# Reading an antibody interface, mutant by mutant

The target is a multi-ubiquitin domain-containing protein from Microbacterium.

Target sequence: MSSTITEKVKNRVVSVTVNRKPVDLPDKHVTGRVIKESAIAQGVAIGLDFQLSEKKGAKFHPVADTDTITVQNGDEFRAVTGEDNS

Starting antibody Fv, with VH and VL each numbered sequentially: VH: QVHLEESGGGLVKPGGSLRLSCVASGFDFSRYFMSWIRQAPGKGLEWLSYITPSSRFISNADSMKGRFTISRDNARSSLYLQVHSLRVEDTAVYYCARNDFSILGPGFFIAHWGQGTLVTVSS VL: QSALTQPPSASGTPGQRVTISCSGSSSNIGVFGAHWYQQLPGTAPKLLIYSNNRRPSGVPDRFSGSRSGTSASLAISGLRSEDEADYYCAAFDVSRITTVFGTGTKVTVL

Co-folded model of the target and the binder:
Amino acid sequence: MSSTITEKVKNRVVSVTVNRKPVDLPDKHVTGRVIKESAIAQGVAIGLDFQLSEKKGAKFHPVADTDTITVQNGDEFRAVTGEDNS
Amino acid sequence: QVHLEESGGGLVKPGGSLRLSCVASGFDFSRYFMSWIRQAPGKGLEWLSYITPSSRFISNADSMKGRFTISRDNARSSLYLQVHSLRVEDTAVYYCARNDFSILGPGFFIAHWGQGTLVTVSS
Amino acid sequence: QSALTQPPSASGTPGQRVTISCSGSSSNIGVFGAHWYQQLPGTAPKLLIYSNNRRPSGVPDRFSGSRSGTSASLAISGLRSEDEADYYCAAFDVSRITTVFGTGTKVTVL
């Protein structure tokens, strides 16, 4: 029996943007936290305490760290400093 | 079973070059961040570089810039490290590694390691 | 700092509890938490603990991890001779956009 980690990550990479920079996500079903973690690991200059929002049409809608959302290639996100940062 | 097999190590003189290879099996290689890590004899672990599934982003340790080129070939499930201008201090076991993100929790970590390939740089 | 700080060694007798500290910063452990790797003599490292306190399948529950602020700790309860190994903490560092490893701790079973 293997003593290594059992794969818990669905293997379907989806490319989105965060603050207009490309970010590869580990799965199409991800939390807001995973979006921010993935962005940081790919050189986007944000903190985990930034407020994440998803562009839907002309408007941005907040995504909480614990919200699970479904993403598609080309989806746009913005992460900006939040109230808790101050 | 996740398997990572490194090759391309060996004995080389200072100033030489090597191309290290890693062949992956047992998972969809094209969907994972991959890393190179090394360990000099009797020393600790040193992360060198990682590359995204799409190859659009590469991060290199500051000390390795200009001498290392990481690349991947997703069609061949293969990861590469080209090292130029080798020095005695580059003597180490070089590990291929798979990075994971948890989709439900925090962390960017090394889930699986290869067995390593030894590079010895000596006159 | 480019390395996380660990004590160079720790020891115990069989059955004892051994703890290993790992000191990091607000740019690494404080942000992404810590992971732990076990390296048995002559072998590749293996993931022991990820995301502070999670055990992969096959890792005995006598291994546990924790994080407090910018520091992490690994505990080995019920120490056994096969636990004699090098242990490394690791974390992603957001200021460098790199993984950083701890300096390593050799655990000796007396």

All structures and binding effects described here are a model's predictions, plausible but untested by measurement.

## The VH loops and the target's Asp24 and Gln42

Problem: Does the VH p.Arg31Lys/p.Arg56Ala mutant lose affinity for the target?

Solution: Yes, affinity is predicted to fall. In CDR-H2, VH Arg56 forms a salt bridge with target Asp24 and a hydrogen bond with Ser15, and alanine keeps neither. In CDR-H1, VH Arg31 only grazes the target, while lysine rests against its Asn11. The lost polar contacts may be the cost here, but either mutation could contribute. The starting design remains the reference, the best design so far.

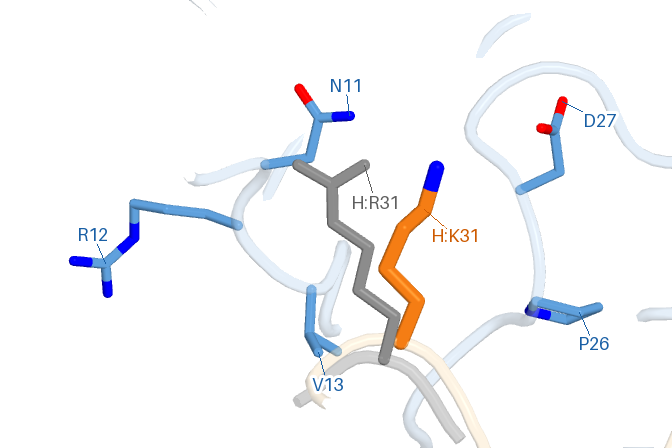
VH p.Arg31Lys near target Asn11, Arg12 and Val13, with the old side chain gray, the new one orange and target residues blue. These views use one predicted model apiece and draw its polar contacts as dashes; a bond that most other predictions lack is treated as absent in the text.

Problem: Estimate whether VH p.Phe57Val with VL p.Ser57Glu improves, impairs, or maintains binding.

Solution: It likely impairs binding severely. The ring of VH Phe57, in CDR-H2, covers target Gln42 and Gly43. Valine reaches only Gln42, and the antibody shifts on the target. VL position 57, in CDR-L2, makes no lasting contact with either side chain, so suspicion falls on the missing ring. Neither mutation is kept.

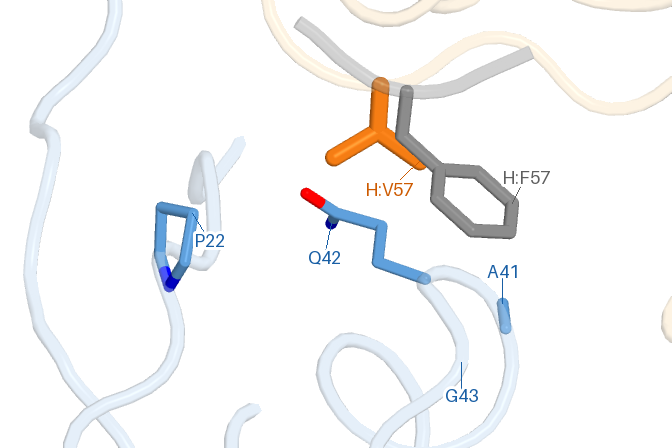
VH p.Phe57Val beside target Pro22, Ala41, Gln42 and Gly43.

Problem: Might the VH p.Thr52Asn/p.Ile103Pro/p.Phe108Leu mutant be expected to bind the target more poorly?

Solution: No; it should bind better. In CDR-H2, VH Thr52 simply leans on target Gln42. Asparagine, whose amide can both donate and accept hydrogen bonds, keeps that contact and bonds to Gln42 and Asp24. In CDR-H3, VH Pro103 brushes less of the target than isoleucine does, and VH Leu108 just reaches target Ala41. The new bonds are an attractive explanation, though their share is not isolated. All three mutations enter the reference.

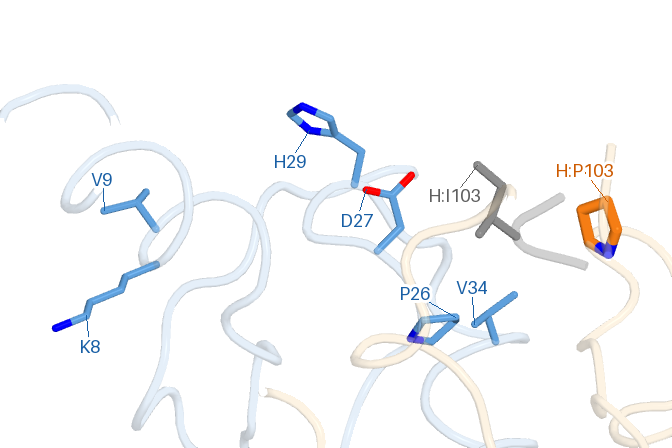
VH p.Ile103Pro near target Pro26, Asp27, His29 and Val34.

## The aromatic residues around the target helix

Problem: Does combining VH p.Arg31Ser/p.Phe33Ser with VL p.Val94Pro reduce affinity?

Solution: Yes, a large loss is predicted. VH Phe33, in CDR-H1, lies against target Gln42, which serine cannot reach. In CDR-L3, proline loosens the hold of VL Val94 on target Ile40, and the hydrogen bond from VH Tyr50 to the target's Ala41 backbone also disappears. New contacts form, including VH Ser31 with target Asn11 and VH Arg56 with target Pro22, but apparently cannot offset the weaker grip on the helix. The reference stands.

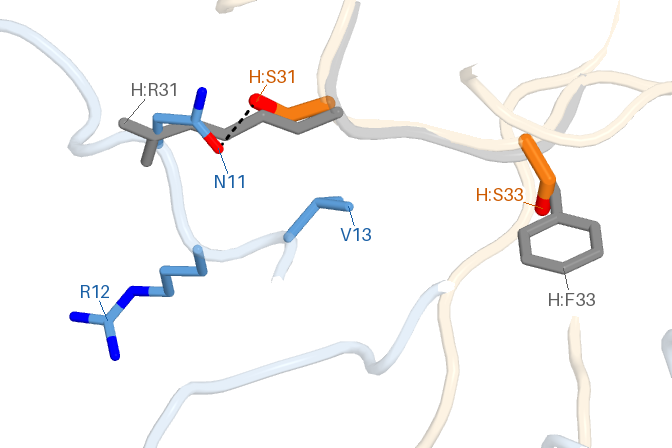
VH p.Arg31Ser/p.Phe33Ser with target Asn11, Arg12 and Val13, the old binder superimposed on the new pose.

Problem: Estimate whether VH p.Tyr50Gln with VL p.Phe92Asp improves, impairs, or maintains binding.

Solution: It likely impairs binding greatly. In the reference, both residues meet target Ala41: VH Tyr50 of CDR-H2 bonds to its backbone, and VL Phe92 of CDR-L3 presses against it. Glutamine is shorter than tyrosine, and aspartate would put a charge by a nonpolar methyl group. The mutant has no reliable modelled placement, so these explanations remain conjecture. It is set aside.

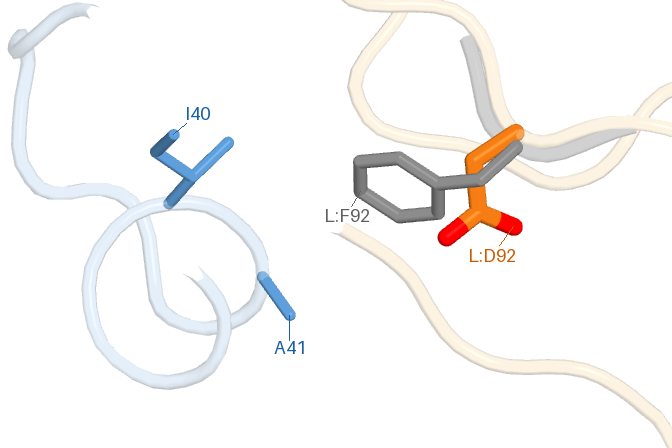
VL p.Phe92Asp by target Ile40 and Ala41, the mutant overlaid on the earlier design's pose.

Problem: Might VH p.Phe33Leu with VL p.Phe92Ser be expected to bind more poorly?

Solution: Yes, much poorer binding is expected. VH Leu33 is still hydrophobic, yet hardly reaches target Gln42, and VL Ser92 loses the contact with target Ala41. Both broad rings give way to smaller groups, which suggests that reach and shape matter along this helix. The reference is unchanged.

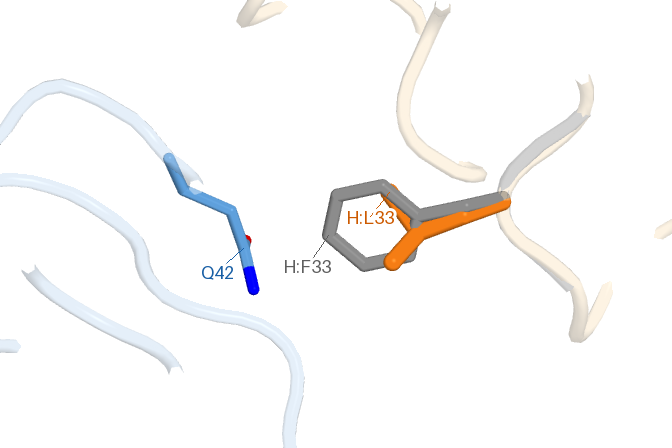
VH p.Phe33Leu beside target Gln42, with the old binder placed on the new pose.

Problem: Does VH p.Phe33Tyr/p.Tyr50Thr with VL p.Val31Thr lose affinity for the target?

Solution: Yes, the predicted loss is large. Threonine at VH 50 is probably too short to reproduce tyrosine's bond to the target's Ala41 backbone. The other mutations add polarity where VH Phe33 meets target Gln42 and where VL Val31, in CDR-L1, meets target Leu48. No dependable pose emerges to show which matters most, and all three are dropped.

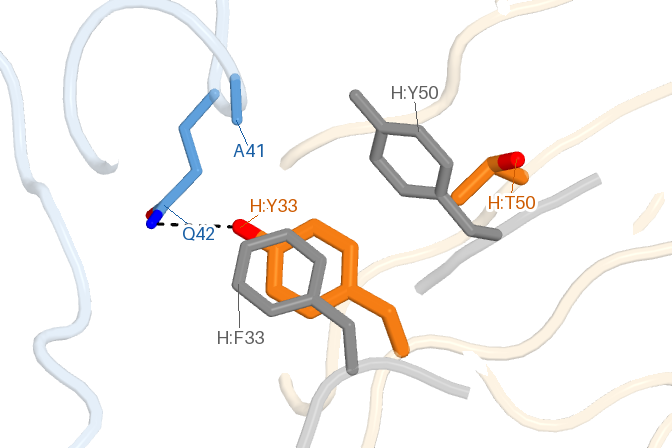
VH p.Phe33Tyr/p.Tyr50Thr with target Ala41 and Gln42.

Problem: Estimate whether VH p.Tyr50Ile with VL p.Phe92Tyr improves, impairs, or maintains binding.

Solution: It likely impairs binding. Isoleucine has no hydroxyl, and VH 50 loses touch with the target. VL Tyr92 keeps its ring against target Ala41 and supplies its own hydrogen bond to that backbone. However, VH Asn52 no longer lies snugly on target Gln42, and VH Phe57 leaves Gly43. Supplying the bond from the other chain seems not to preserve the surrounding fit, and the reference stays.

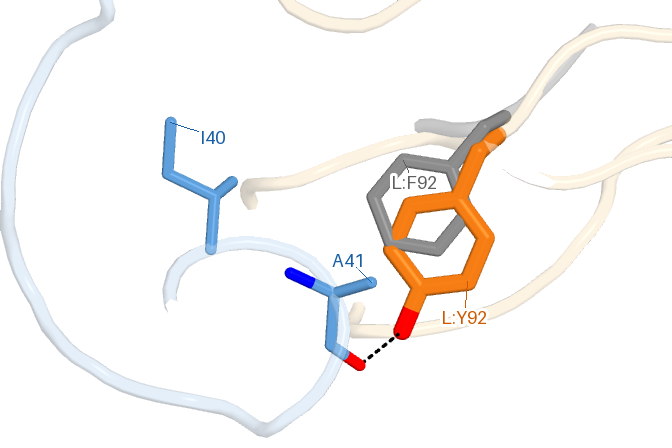
VL p.Phe92Tyr next to target Ile40 and Ala41.

## CDR-L3 and the neighbouring VH loops

Problem: Might the VL p.Ile97Pro/p.Thr99Ile mutant be expected to bind more poorly?

Solution: No; it should bind better. In the reference, VL Ile97 of CDR-L3 only skims target Ile40, Ala41 and Gly43, whereas proline settles against Ala41. VL Phe92 also takes over contact with target Ile40 from VL Phe32. VL 99 has no stable target contact before or after. Proline's compact, rigid ring may seat the loop more closely, though an indirect effect of VL Ile99 is possible. This mutant becomes the reference.

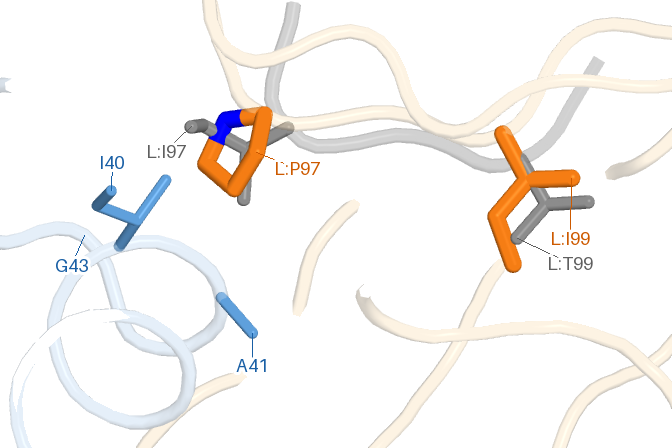
VL p.Ile97Pro/p.Thr99Ile with target Ile40, Ala41 and Gly43.

Problem: Does the VH p.Phe33Tyr/p.Arg56Asn mutant lose affinity for the target?

Solution: Yes, a steep drop is predicted. VH Tyr33 keeps contact with target Gln42, hydrogen-bonds to it and also reaches Ala41. VH Asn56 gives up arginine's links to target Ser15 and Asp24 and only grazes the surface. The contacts alone do not account well for so large a drop, although placing a hydroxyl in a tight site may carry a cost. Neither mutation is retained.

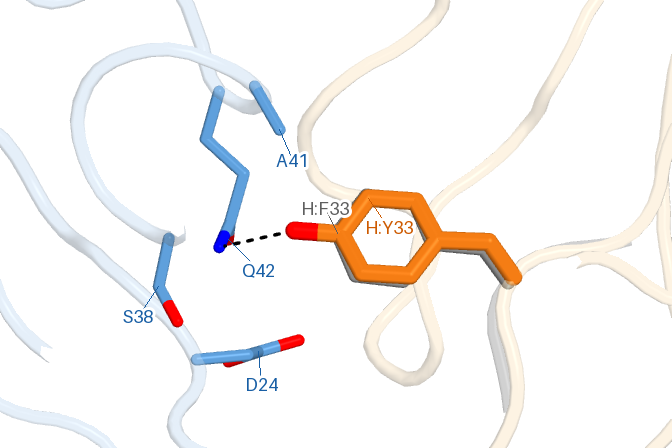
VH p.Phe33Tyr among target Asp24, Ser38, Ala41 and Gln42.

Problem: Estimate whether VH p.Phe57Ser/p.Phe101Leu/p.Gly105Asp improves, impairs, or maintains binding.

Solution: It likely impairs binding severely. VH Ser57 keeps target Gln42 but loses Gly43. In CDR-H3, VH Leu101 keeps target Ser38 but loses Ala41, and VH Asp105 brings a negative charge near target Glu37, which the glycine only brushes. VL Pro97 also leaves target Ala41, while VL Phe32 regains Ile40. Thinner coverage of the helix end is a plausible cause. The reference holds.

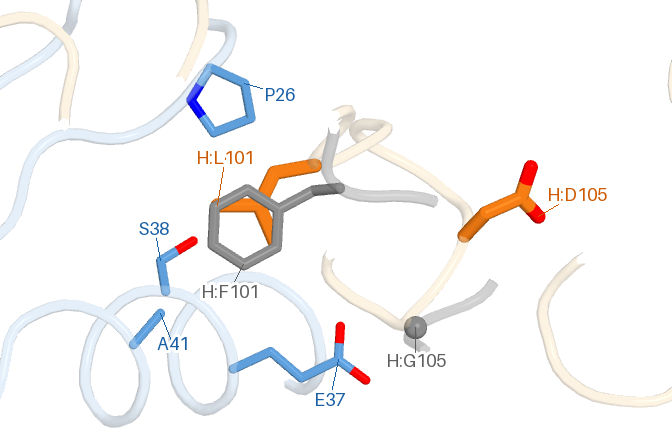
VH p.Phe101Leu/p.Gly105Asp near target Pro26, Glu37, Ser38 and Ala41.

Problem: Might the VH p.Pro53His/p.Arg56Leu/p.Gly105Arg mutant be expected to bind more poorly?

Solution: Yes, poorer binding is expected. VH His53, in CDR-H2, preserves proline's contacts with target Val13 and Asp24. VH Leu56 cannot make arginine's polar bonds and merely brushes target Pro22. VH Arg105 might seem a partner for target Glu37, but forms no lasting contact. Bonds are lost with no visible replacement, and the mutant is not carried forward.

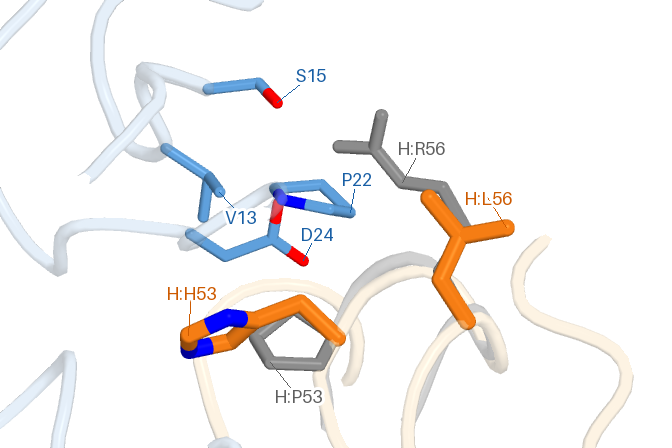
VH p.Pro53His/p.Arg56Leu beside target Val13, Ser15, Pro22 and Asp24.

Problem: Does VH p.Phe33Asn/p.Asn52Tyr with VL p.Phe32Trp lose affinity for the target?

Solution: Yes, it is predicted to lose a great deal. VH Asn33 no longer touches target Gln42, and VH Tyr52 lies against target Asp24 and Gln42 without asparagine's hydrogen bonds. In CDR-L1, VL Trp32 keeps target Glu37 but loses Leu48. The antibody shifts: VH Ser55 gains contacts, while VH Tyr50 and Arg56 lose their polar bonds. Redistributing bulk around Gln42 probably disturbs the fit. The reference is retained.

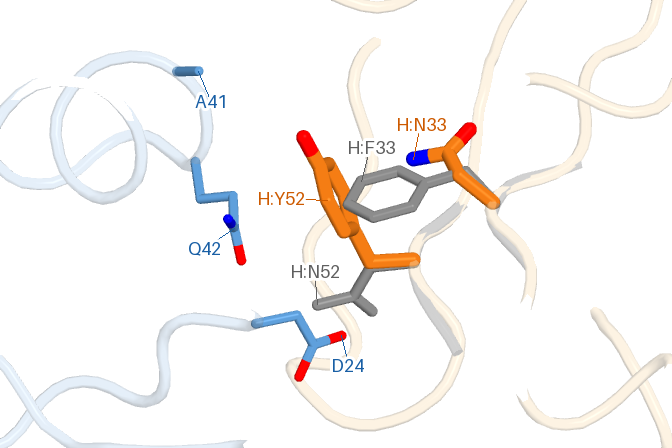
VH p.Phe33Asn/p.Asn52Tyr with target Asp24, Ala41 and Gln42, the old binder superimposed on the new pose.

Problem: Estimate whether VH p.Phe57Leu with VL p.Phe92Tyr improves, impairs, or maintains binding.

Solution: It likely impairs binding greatly. Leucine removes the flat ring that VH 57 lays over target Gln42 and Gly43, while tyrosine adds a hydroxyl where VL 92 meets target Ile40 and Ala41. The model finds no convincing placement, so the new contacts are unknown. The result fits a preference for phenylalanine at VH 57 without proving it, and both mutations are discarded.

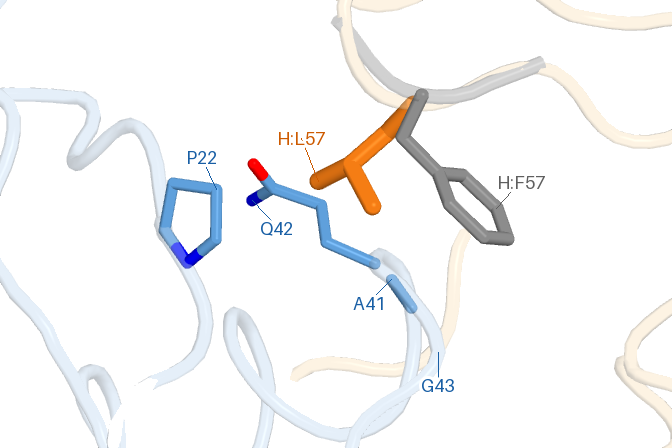
VH p.Phe57Leu near target Pro22, Ala41, Gln42 and Gly43, the mutant overlaid on the earlier design's pose.

## CDR-H3 and the two sides of the helix

Problem: Might the VH p.Arg56Asn/p.Pro106Asp mutant be expected to bind more poorly?

Solution: No; it should bind better. VH Asn56 again surrenders the bonds to target Ser15 and Asp24. In CDR-H3, however, VH Pro106 only brushes target Glu37, whereas VH Asp106 hydrogen-bonds to it through its backbone. VH Gly107 and Gly105 add backbone bonds to target Glu37 and Arg33, respectively, and VH Phe57 gains target Ala41.

Proline lacks a backbone NH and restricts the loop, so its removal may matter more than the added charge. The Arg56 salt bridge appears dispensable here, which also casts suspicion on Tyr33 in VH p.Phe33Tyr/p.Arg56Asn. Both mutations join the reference.

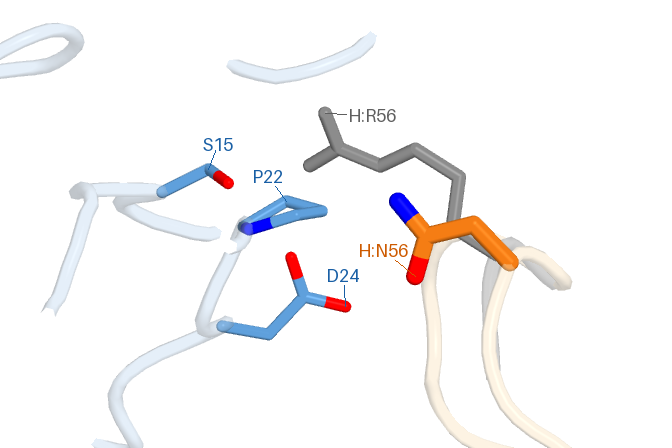
VH p.Arg56Asn beside target Ser15, Pro22 and Asp24.

Problem: Does VH p.Asn52Thr with VL p.Pro97Ile lose affinity for the target?

Solution: Yes, a large loss is predicted when these two starting residues return. VH Thr52 touches target Gln42 without the hydrogen bond. VL Ile97 contacts target Ala41 and Gly43, but VL Phe92 loses Ile40. Elsewhere, VH Asn56 gains a bond to target Asp24, while VH Arg31 comes close to the like-charged target Arg12. At least one of VH Asn52 and VL Pro97 therefore seems important, and both stay in the reference.

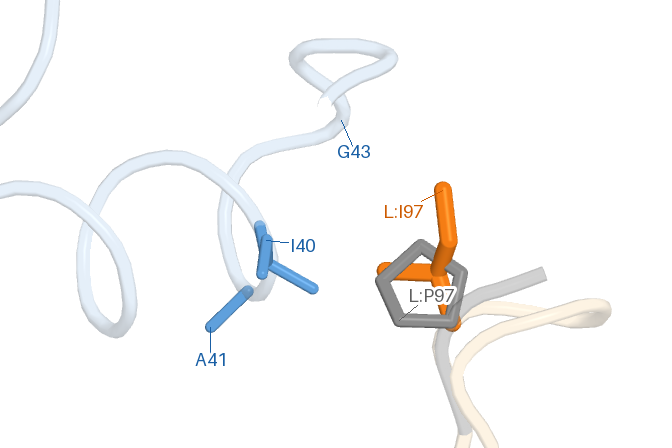
VL p.Pro97Ile next to target Ile40, Ala41 and Gly43.

Problem: Estimate whether VH p.Ser30Asn/p.Phe101Tyr improves, impairs, or maintains binding.

Solution: It likely maintains binding. VH 30, in CDR-H1, only skims the region around target Val13 with either side chain. VH Tyr101 keeps phenylalanine's contacts with target Pro26 and Ser38, and exchanges Ala41 for Glu37. The site seems to accommodate a hydroxyl on the ring, but with no clear gain the reference is unchanged.

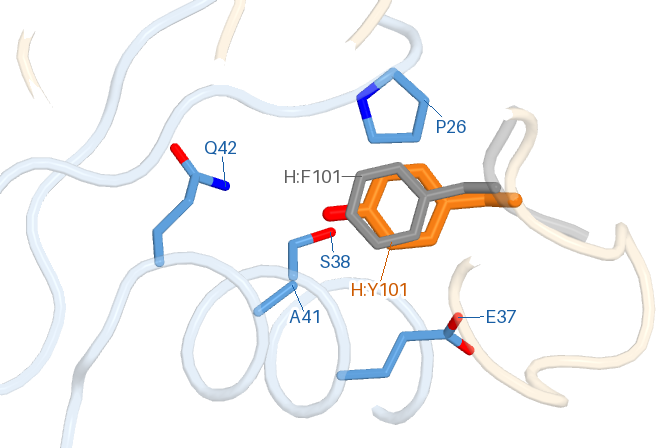
VH p.Phe101Tyr among target Pro26, Glu37, Ser38, Ala41 and Gln42.

## What this target wants from a binder

The best design carries VH p.Thr52Asn/p.Arg56Asn/p.Ile103Pro/p.Pro106Asp/p.Phe108Leu and VL p.Ile97Pro/p.Thr99Ile. It is predicted to bind far better than the starting antibody, with a confidently modelled interface.

Its sequence: VH: QVHLEESGGGLVKPGGSLRLSCVASGFDFSRYFMSWIRQAPGKGLEWLSYINPSSNFISNADSMKGRFTISRDNARSSLYLQVHSLRVEDTAVYYCARNDFSPLGDGLFIAHWGQGTLVTVSS VL: QSALTQPPSASGTPGQRVTISCSGSSSNIGVFGAHWYQQLPGTAPKLLIYSNNRRPSGVPDRFSGSRSGTSASLAISGLRSEDEADYYCAAFDVSRPTIVFGTGTKVTVL

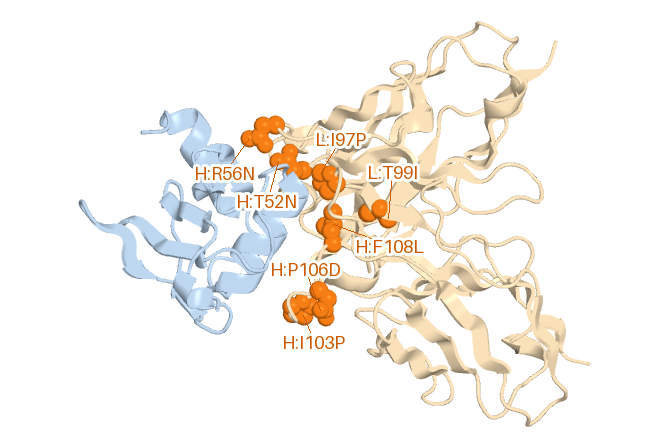
The whole final complex, with the target pale blue, the binder pale orange and side chains that differ from the start as orange spheres.

The predictions favor close coverage of target Ile40, Ala41, Gln42 and Gly43. Phenylalanines at VH 33, VH 57 and VL 92 supply broad rings, while VL Val94 and Pro97 add compact nonpolar contacts. VH 101 suits either phenylalanine or tyrosine over target Pro26 and Ser38, and VL Phe32 covers target Glu37 and Leu48.

The favored polar contacts are VH Tyr50 to the target's Ala41 backbone, VH Asn52 to target Gln42, and the backbone of VH 105–107 to target Arg33 and Glu37. The final model also has VH Ser54 bonding to target Asp24 and VH Asp28 pairing with target Arg12, though neither is tested by mutation.

The predictions argue against shrinking the aromatic residues, replacing VH Tyr50, or assuming that an added hydroxyl at VH 33 or VL 92 will help. Because the mutations come in groups, these preferences are inferences. Together they suggest that a snug fit and a CDR-H3 backbone free to hydrogen-bond can matter more than keeping the salt bridge to target Asp24.